# Minibinder mutations against filamentous hemagglutinin

The target is filamentous hemagglutinin from Pseudomonas sp. GL93.

Target sequence: MFSEEGSENAALYPKLKEQLILENLKNLASQDPRLATAVNGSGTNNPNFSIGQGTSTESDQLGKTWVGDGAKKTGDGLGLISADGTRVYRPPMSKDSPFAPTGVQANFERYNINPTTGQRIKVSNGHLNIKD

Starting binder: MSTSELIKKFDKEYEKIVKEFKNSNLSASEFIDKIEAEGGSEFINKILKLVDKNKIPKVKKLYKAFLLSLKEELSQ

Co-folded model of the target and the binder:
């Protein structure tokens, strides 16, 4: 069997869509090291971790970048969710936790979405410590 | 237009076209040619007006792959 036809390596929509998603995450990561950390995740099965420190103003600017244009409010009205549902920004909120050294944190969340069920699985939850 | 908005719009259009094809009397190739001539061209032209100029080549490439994927899926 000498040749299968020389298959055209045409990029199909699912593959190009995945490349666009990865390029978008790379672009977010390039804009601020705290966003890079949120993109990369904890490296473990526990998605919760610290991405560093910032002011409330920096947090909101990073949050708008994180979710991008076309973001909508989350169902509880407290945060923003990206147009495709894969990233959530939660603004600074008081935290009573030994993992919140400044007592106030914002969240930069990333989800994978099961294409069959629509179930969202949190794969990264970056906590930004707020200090004004 | 953000990448997330772009993807959402393309995914919605994909689902719409698949549904419309199931109600047509056309072959997959005929249907995609029709979509490109009528509604698909309108769809992509609206998108191209909303994206940054530096993204236009990439979006055109995405649309070409989009039509190829539809043609293959509908041919099965």
């Amino acid at each position: 069997m000498f040749s299968e036809e020389g298959s055209e390596n045409a990029a199909l929509y699912p593959k190009l869509k995945e490349q666009l998603i990865l390029e978008n995450l790379k672009n977010l990561a390039s804009q601020d090291p705290r966003l890079a950390t949120a993109v990369n995740g904890s490296g473990t099965n526990n998605p919760n971790f610290s991405i560093g420190q910032g002011t409330s103003t920096e947090s909101d600017q990073l949050g708008k970048t994180w979710v991008g244009d076309g973001a909508k409010k989350t169902g509880d009205g407290l945060g923003l969710i990206s147009a495709d549902g894969t990233r959530v920004y939660r603004p600074p909120m008081s935290k009573d936790s030994p993992f919140a050294p400044t007592g106030v944190q914002a969240n930069f969340e990333r989800y994978n979405i099961n294409p069959t069920t629509g179930q969202r699985i949190k794969v990264s939850n970056g906590h930004l410590n707020i200090k004004d | 237009m953000s990448t997330s908005e772009l993807i959402k719009k393309f995914d919605k259009e994909y689902e719409k076209i698949v549904k419309e094809f199931k109600n047509s009397n056309l072959s997959a190739s005929e249907f995609i040619d029709k979509i490109e001539a009528e509604g698909g061209s309108e769809f992509i032209n609206k998108i191209l007006k909303l994206v940054d100029k530096n993204k236009i080549p990439k979006v055109k490439k995405l649309y070409k792959a989009f039509l190829l994927s539809l043609k293959e899926e509908l041919s099965q």

All structures and binding outcomes described here are computed rather than measured.

## Trial 1: p.Ile7Lys

If p.Ile7Lys goes ahead, the starting design is predicted to remain by far the better binder. Binder Ile7, in helix 1, rests against target Lys17 and Ile21, whereas the variant has no reliable pose. Lysine probably fits poorly because it brings positive charge into a greasy contact beside another lysine.

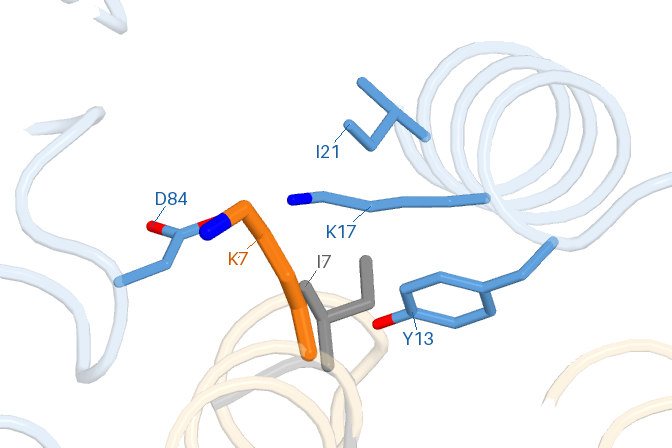
p.Ile7Lys overlaid on the earlier pose near target Lys17 and Ile21, with the old side chain gray, the new one orange and target residues blue. Dashes in these pictures mark polar contacts in a single prediction; the text goes by what most predictions agree on, which may be fewer bonds.

## Trial 2: p.Ala65Pro

For the p.Ala65Pro variant, binding probably deteriorates sharply. Binder Ala65, in helix 4, nestles among target Leu12, Tyr13 and Leu16, and with proline the complex cannot be modelled confidently. Proline lacks the amide hydrogen that a helix needs, so it may distort this close-fitting stretch.

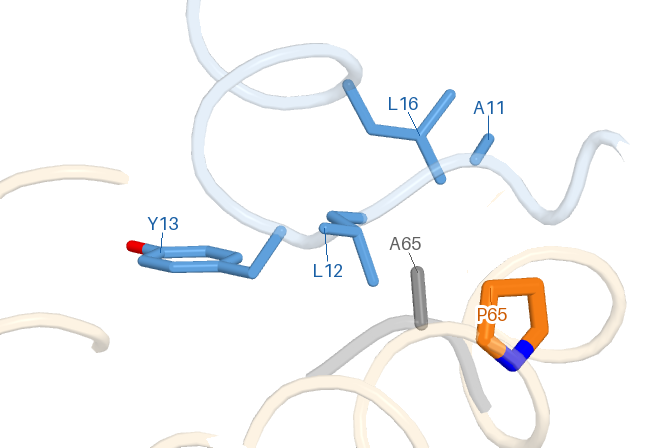
p.Ala65Pro overlaid on the earlier pose beside target Leu12, Tyr13 and Leu16.

## Trial 3: p.Leu6Asn, p.Lys58Arg and p.Glu72Arg

This variant, set against the running best, is a much weaker predicted binder. Binder Leu6 only grazes target Leu20, binder Lys58 touches Leu20 and forms a salt bridge with target Glu23, and binder Glu72 has no steady partner. No dependable pose emerges, and the loss cannot be assigned to any one mutation.

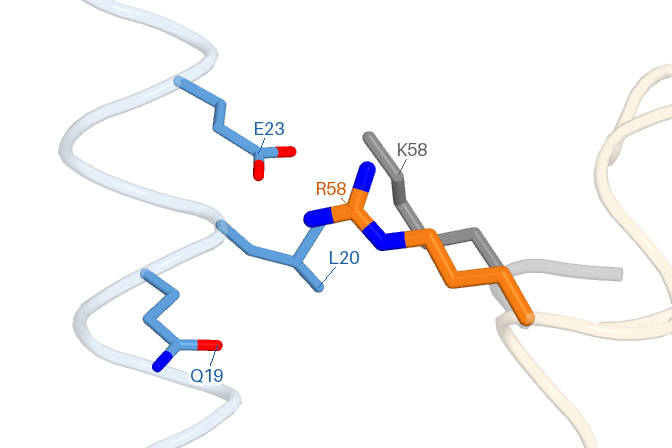
p.Lys58Arg overlaid on the earlier pose near target Leu20 and Glu23.

## Trial 4: p.Glu5Asn, p.Leu62Gly and p.Phe66Tyr

In the model, these mutations render the binder far less sticky, with no settled placement. Binder Glu5 originally meets target loop residues Asp69, Gly70 and Ala83. Binder Leu62 and Phe66 both contact target Tyr13, and Leu62 also reaches target Leu20. Glycine removes a hydrophobic side chain and loosens helices, making it a plausible but untested culprit.

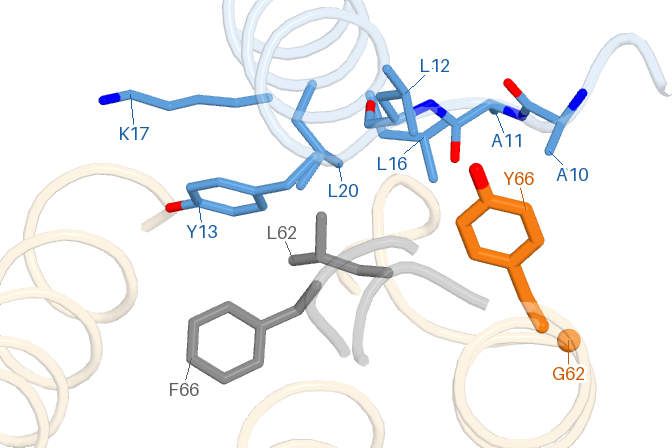
p.Leu62Gly and p.Phe66Tyr overlaid on the earlier pose around target Tyr13 and Leu20.

## Trial 5: p.Leu68Arg

The binder bearing p.Leu68Arg is predicted to stick better than the running best. Leu68, in binder helix 4, has no steady target contact, but arginine lies against target Ala10 and hydrogen bonds to the backbone of target Ala11. Its length and donor groups probably extend the interface. Binder Glu72 also picks up target Leu12, while binder Tyr14 leaves target Tyr13. The mutation is carried forward.

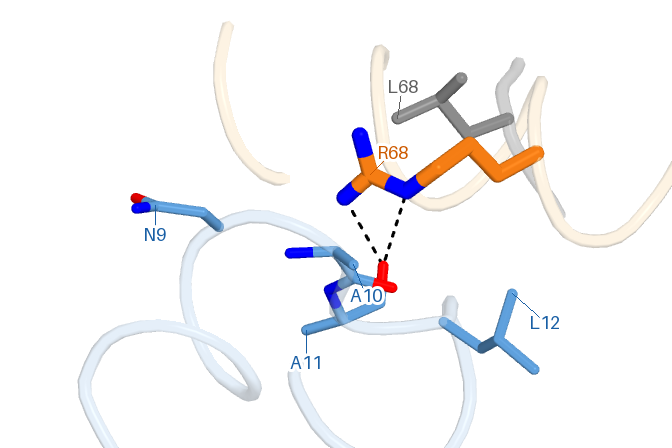
p.Leu68Arg beside target Ala10 and Ala11.

## Trial 6: p.Lys61Leu

p.Lys61Leu likely leaves complex formation about the same. Binder Lys61 leans on target Leu16, while leucine merely brushes target Glu8, Asn9 and Leu16. The lysine's charge seems dispensable, and extra hydrophobicity buys nothing evident. The running best keeps Lys61.

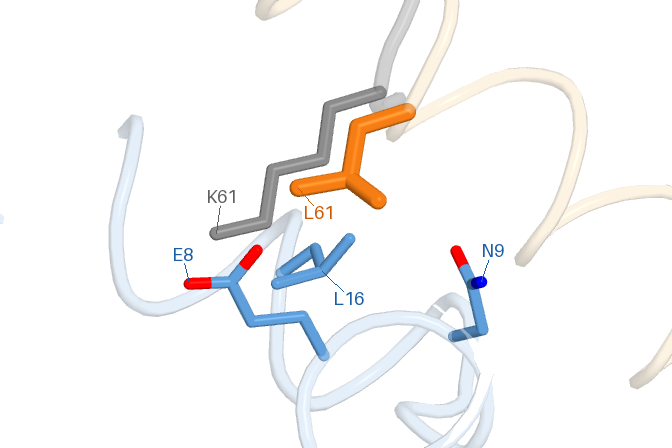
p.Lys61Leu near target Glu8, Asn9 and Leu16.

## Trial 7: p.Ile7Lys, p.Ala65Ser and p.Arg68Lys

If these mutations go ahead, the running best is expected to remain much the better binder. The variant has no trustworthy pose. It alters binder Ile7 beside target Lys17 and Ile21, binder Ala65 beside target Leu12 and Leu16, and binder Arg68 with its bond to the target backbone. p.Ile7Lys is damaging alone and could account for the whole loss.

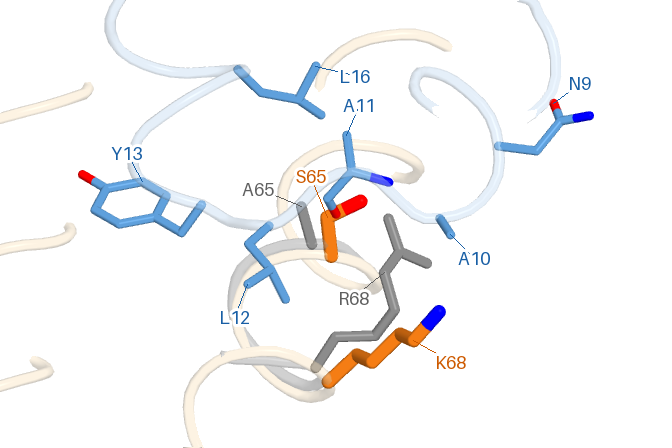
p.Ala65Ser and p.Arg68Lys overlaid on the earlier pose along target Ala10, Ala11, Leu12 and Leu16.

## Trial 8: p.Ser69Asn

For the p.Ser69Asn variant, binding probably falls steeply. Binder Ser69 hydrogen bonds to the backbone of target Tyr13, whereas asparagine only presses against that residue. Binder Ala65 loses target Leu16, and binder Arg68 loses target Ala10 and Ala11. In this background, the larger side chain seems to unseat its helix 4 neighbours.

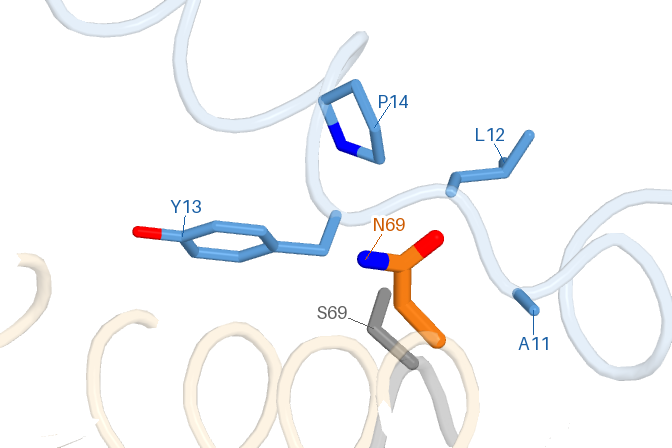
p.Ser69Asn beside target Ala11, Leu12 and Tyr13.

## Trial 9: p.Lys8Glu

The p.Lys8Glu variant, set against the running best, is a stronger predicted binder. Binder Lys8 touches target Ala83 and, in the starting design, sits near the like-charged target Lys72. Glutamate keeps the Ala83 contact and forms a salt bridge with Lys72, which probably explains the gain. Binder Ile7 also reaches target Asp84, although binder Lys12 now lies close to target Lys72. Glu8 joins Arg68 in the running best.

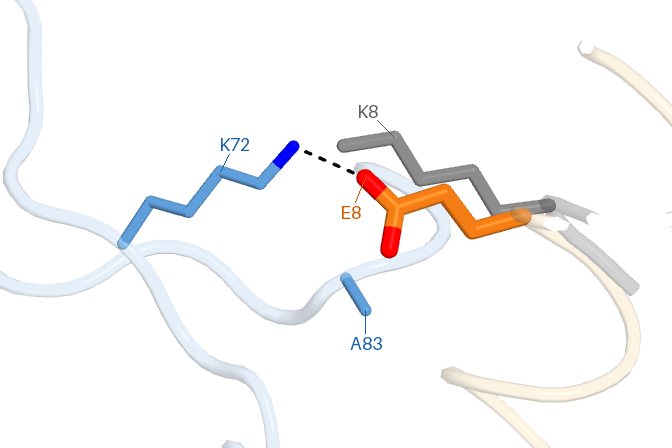
p.Lys8Glu with target Lys72 and Ala83.

## Trial 10: p.Ser2Ile, p.Glu5Asp and p.Lys58Val

By prediction, this set renders the binder much less sticky and leaves its position uncertain. Isoleucine has no hydroxyl to mimic binder Ser2, which bonds to the backbone of target Asp69. Aspartate shortens binder Glu5, which meets target Asp69 and Gly70, and valine cannot keep the salt bridge from binder Lys58 to target Glu23. Any of these could contribute.

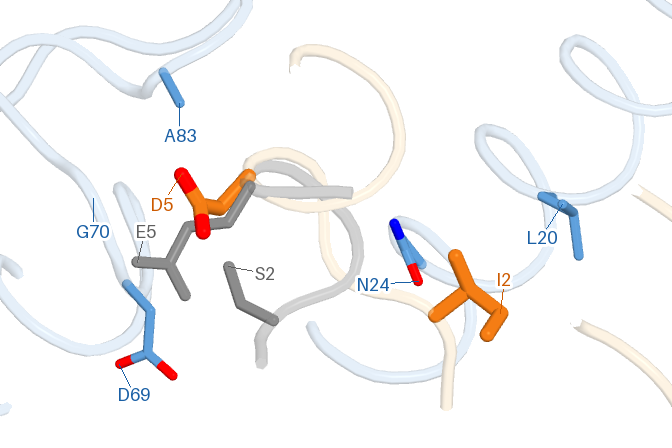
p.Glu5Asp and p.Ser2Ile near target Asp69 and Gly70.

## Trial 11: p.Ser4Gly, p.Asp11Ala and p.Lys58Glu

The binder bearing these mutations is expected to stick far worse than the running best, and it finds no convincing pose. Binder Ser4 hydrogen bonds to target Asp84 and Arg87, binder Asp11 engages target Tyr13 and Lys17, and binder Lys58 pairs with target Glu23. Glycine and alanine remove the bonding groups, and glutamate sets acid against acid. The effects cannot be separated.

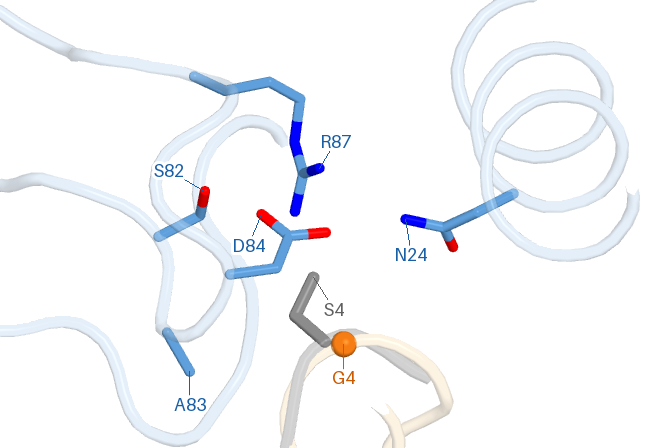
p.Ser4Gly overlaid on the earlier pose near target Asp84 and Arg87.

## Trial 12: p.Ser2Thr, p.Leu62Phe and p.Ala65Ser

This combination likely disfavors complex formation strongly. Binder Thr2 touches target Asp69 without serine's backbone hydrogen bond. Binder Phe62 keeps target Leu16 and Leu20 but loses Tyr13, and binder Ser65 keeps target Leu16 but loses Leu12. Binder Arg68 also gives up its bond to target Ala11. Helix 1 gains some contacts, apparently too little to offset a poorer fit along helix 4.

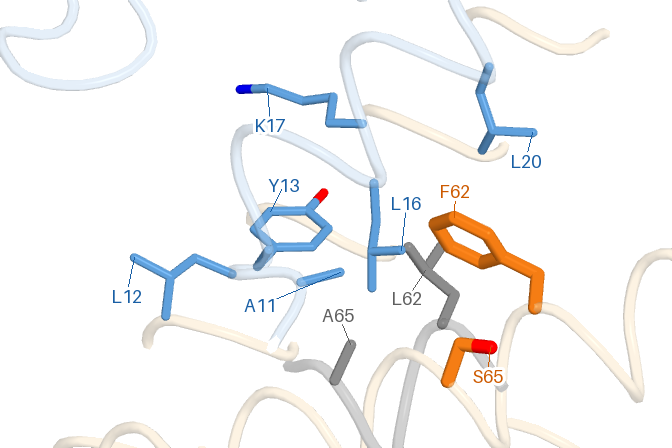
p.Leu62Phe and p.Ala65Ser against target Leu12, Tyr13, Leu16 and Leu20.

## Trial 13: p.Ser69Asn

If p.Ser69Asn goes ahead, now alongside Glu8, the running best is predicted to stay far ahead. Binder Asn69 trades serine's bond to the target Tyr13 backbone for bonds to the backbone of target Ala11 and Leu12. However, binder Ala65 loses target Leu12 and Leu16, and binder Arg68 loses Leu12. The new bonds seem to come at the expense of neighbouring packing.

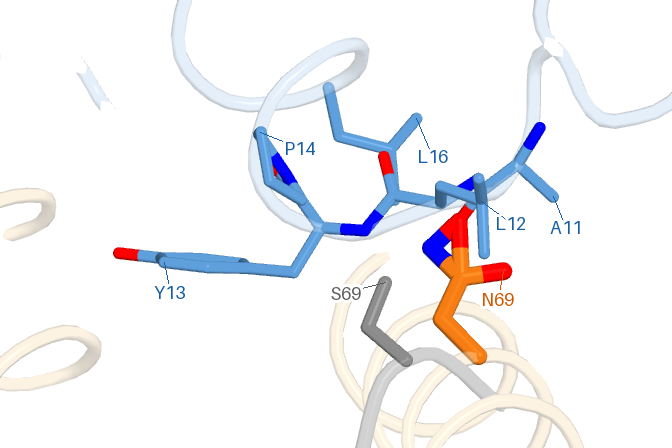
p.Ser69Asn among target Ala11, Leu12, Tyr13 and Leu16.

## Trial 14: p.Asp11Thr

For the p.Asp11Thr variant, binding probably weakens greatly. Binder Asp11, in helix 1, hydrogen bonds to target Tyr13 and forms a salt bridge with target Lys17. The variant cannot be placed with confidence. Threonine is neutral and less suited to helices, and its effect suggests that an acid matters here.

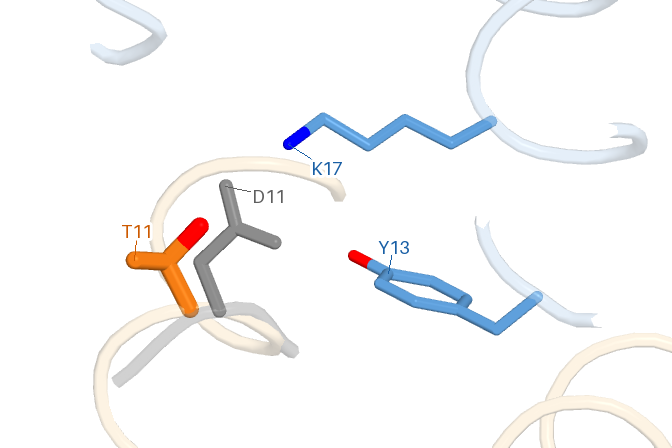
p.Asp11Thr overlaid on the earlier pose near target Tyr13 and Lys17.

## Trial 15: p.Thr3Asn, p.Ser69Asn and p.Glu72Phe

This variant, set against the running best, is a stronger binder in the prediction, and all three mutations are carried forward. Binder Thr3 simply touches target Leu20 and Asn24, while asparagine adds hydrogen bonds to target Glu23, Asn24 and the Leu20 backbone. Binder Asn69 bonds to the backbone of target Ala10 instead of Tyr13, whose contact it retains. Binder Phe72 covers target Gly6, Ser7 and Ala10, where glutamate met only target Leu12.

Elsewhere, binder Ser4 gains a bond to target Asn24, while binder Ser2 and Asp11 lose their bonds to target Asp69 and Tyr13, respectively. Asn69 is harmful alone, so its partners may either accommodate it or outweigh its cost. No single mutation can take the credit.

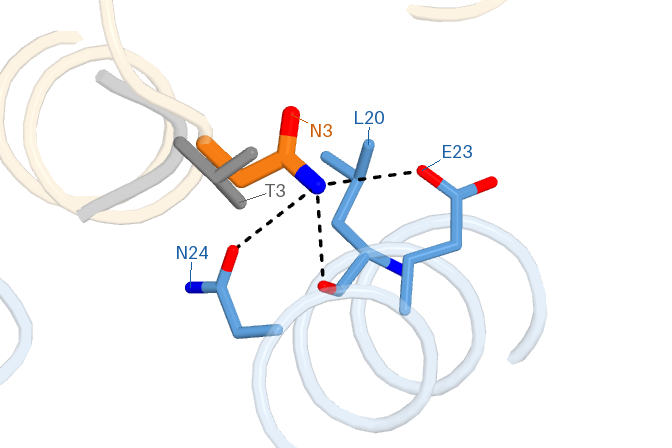
p.Thr3Asn with target Leu20, Glu23 and Asn24.

## Trial 16: p.Phe72Leu

As modelled, p.Phe72Leu renders the binder far less sticky. Leucine makes no lasting target contact in place of the ring's hold on target Gly6, Ser7 and Ala10, and binder Asn69 loses its bond to Ala10. These small target residues probably offer a shallow surface that suits a broad, flat side chain. Phe72 stays.

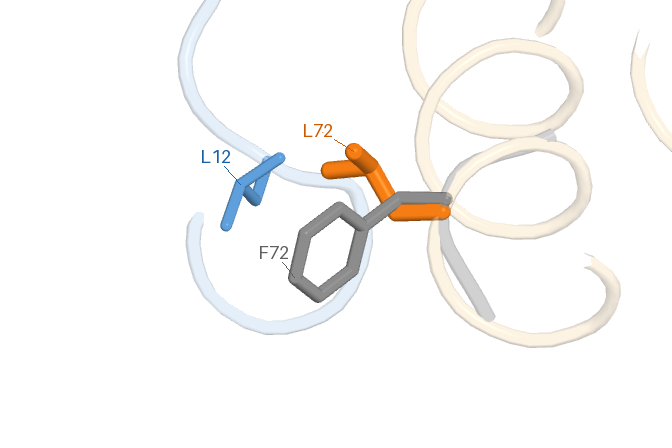
p.Phe72Leu near target Leu12, with the old binder overlaid on the new pose.

## Trial 17: p.Leu62Trp

The binder bearing p.Leu62Trp is predicted to stick much worse than the running best. Binder Leu62 contacts target Tyr13 and Leu16, whereas tryptophan meets Leu16 and Leu20. Binder Lys61 also loses target Leu16, and binder Ala65 loses target Tyr13. Phenylalanine here likewise misses Tyr13, suggesting that rings are too bulky for this spot.

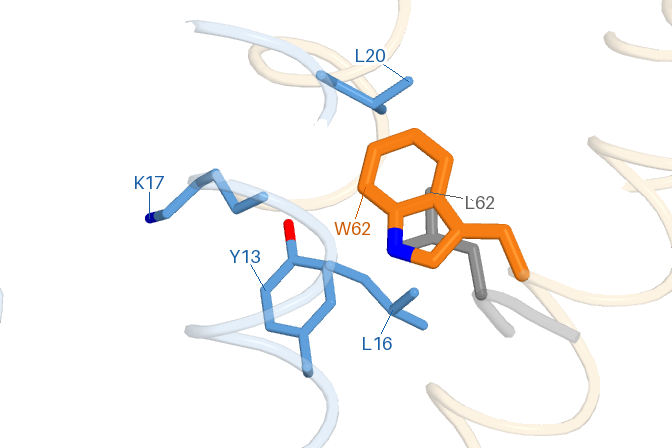
p.Leu62Trp among target Tyr13, Leu16 and Leu20.

## Trial 18: p.Phe66Ile

p.Phe66Ile likely disfavors complex formation by a wide margin. Both side chains at binder position 66 touch target Tyr13, and the variant even gains bonds from binder Asp11 to Tyr13 and a contact from binder Leu62 to target Leu20. The contacts do not explain the loss, though phenylalanine may fit the tyrosine more closely or support the binder's fold.

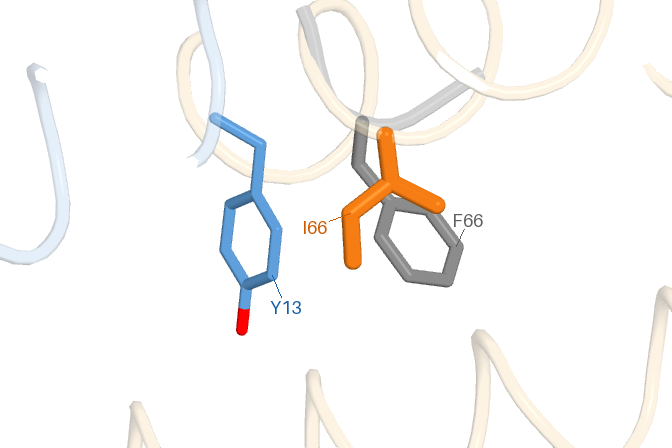
p.Phe66Ile beside target Tyr13.

## Trial 19: p.Asn3Asp

If p.Asn3Asp goes ahead, the running best is expected to remain the far better binder. Aspartate loses binder Asn3's hydrogen bonds to target Leu20, Glu23 and Asn24, and binder Ser4 loses its bond to Asn24. The shape is nearly identical, so the likely cause is replacing an amide donor with a negative charge beside Glu23. Asn3 stays.

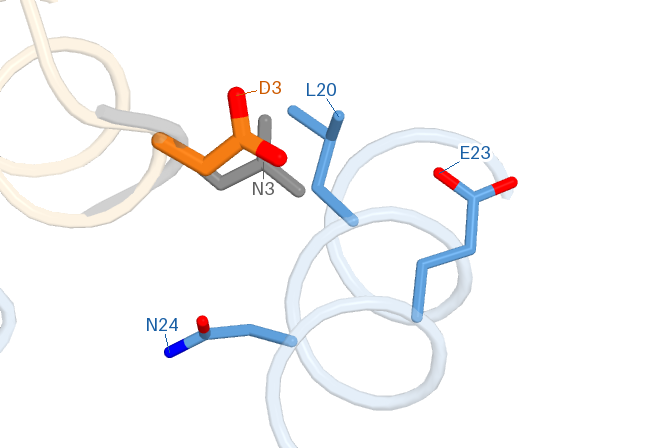
p.Asn3Asp near target Leu20, Glu23 and Asn24.

## The final design

The overall best comes from trial 15 and carries p.Thr3Asn, p.Lys8Glu, p.Leu68Arg, p.Ser69Asn and p.Glu72Phe. It is predicted to bind far better than the starting design, with a confidently modelled interface.

Final binder: MSNSELIEKFDKEYEKIVKEFKNSNLSASEFIDKIEAEGGSEFINKILKLVDKNKIPKVKKLYKAFLRNLKFELSQ

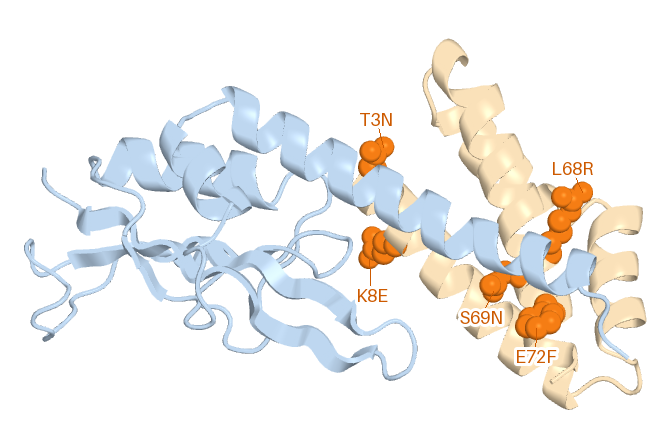
The whole final complex, with the target pale blue, the binder pale orange and the side chains that differ from the start as orange spheres.

## What this target wants from a binder

On binder helix 1, the predictions favor a neutral amide at position 3 for target Leu20, Glu23 and Asn24, and a hydrophobic side chain at 7 for target Leu20 and Ile21. They favor acids at binder positions 8 and 11, facing target Lys72 and Lys17. Binder Ser4 bonds to target Asn24, Asp84 and Arg87, and binder Lys58 pairs with target Glu23. Both look worth keeping, though neither is tested alone.

On binder helix 4, the predictions favor closely sized nonpolar side chains around target Leu12, Tyr13 and Leu16: leucine at 62, alanine at 65 and phenylalanine at 66. Binder position 72 suits an aromatic ring over target Gly6, Ser7 and Ala10, and position 61 tolerates lysine or leucine. Binder Arg68 helps when introduced but has no steady contact in the final model, and binder Asn69 appears in an improved design only alongside Asn3 and Phe72.

The models argue against an acid at binder position 3, lysine at 7, loss of the acid at 11, bulky rings at 62, proline at 65, and trading the rings at 66 and 72 for aliphatic side chains.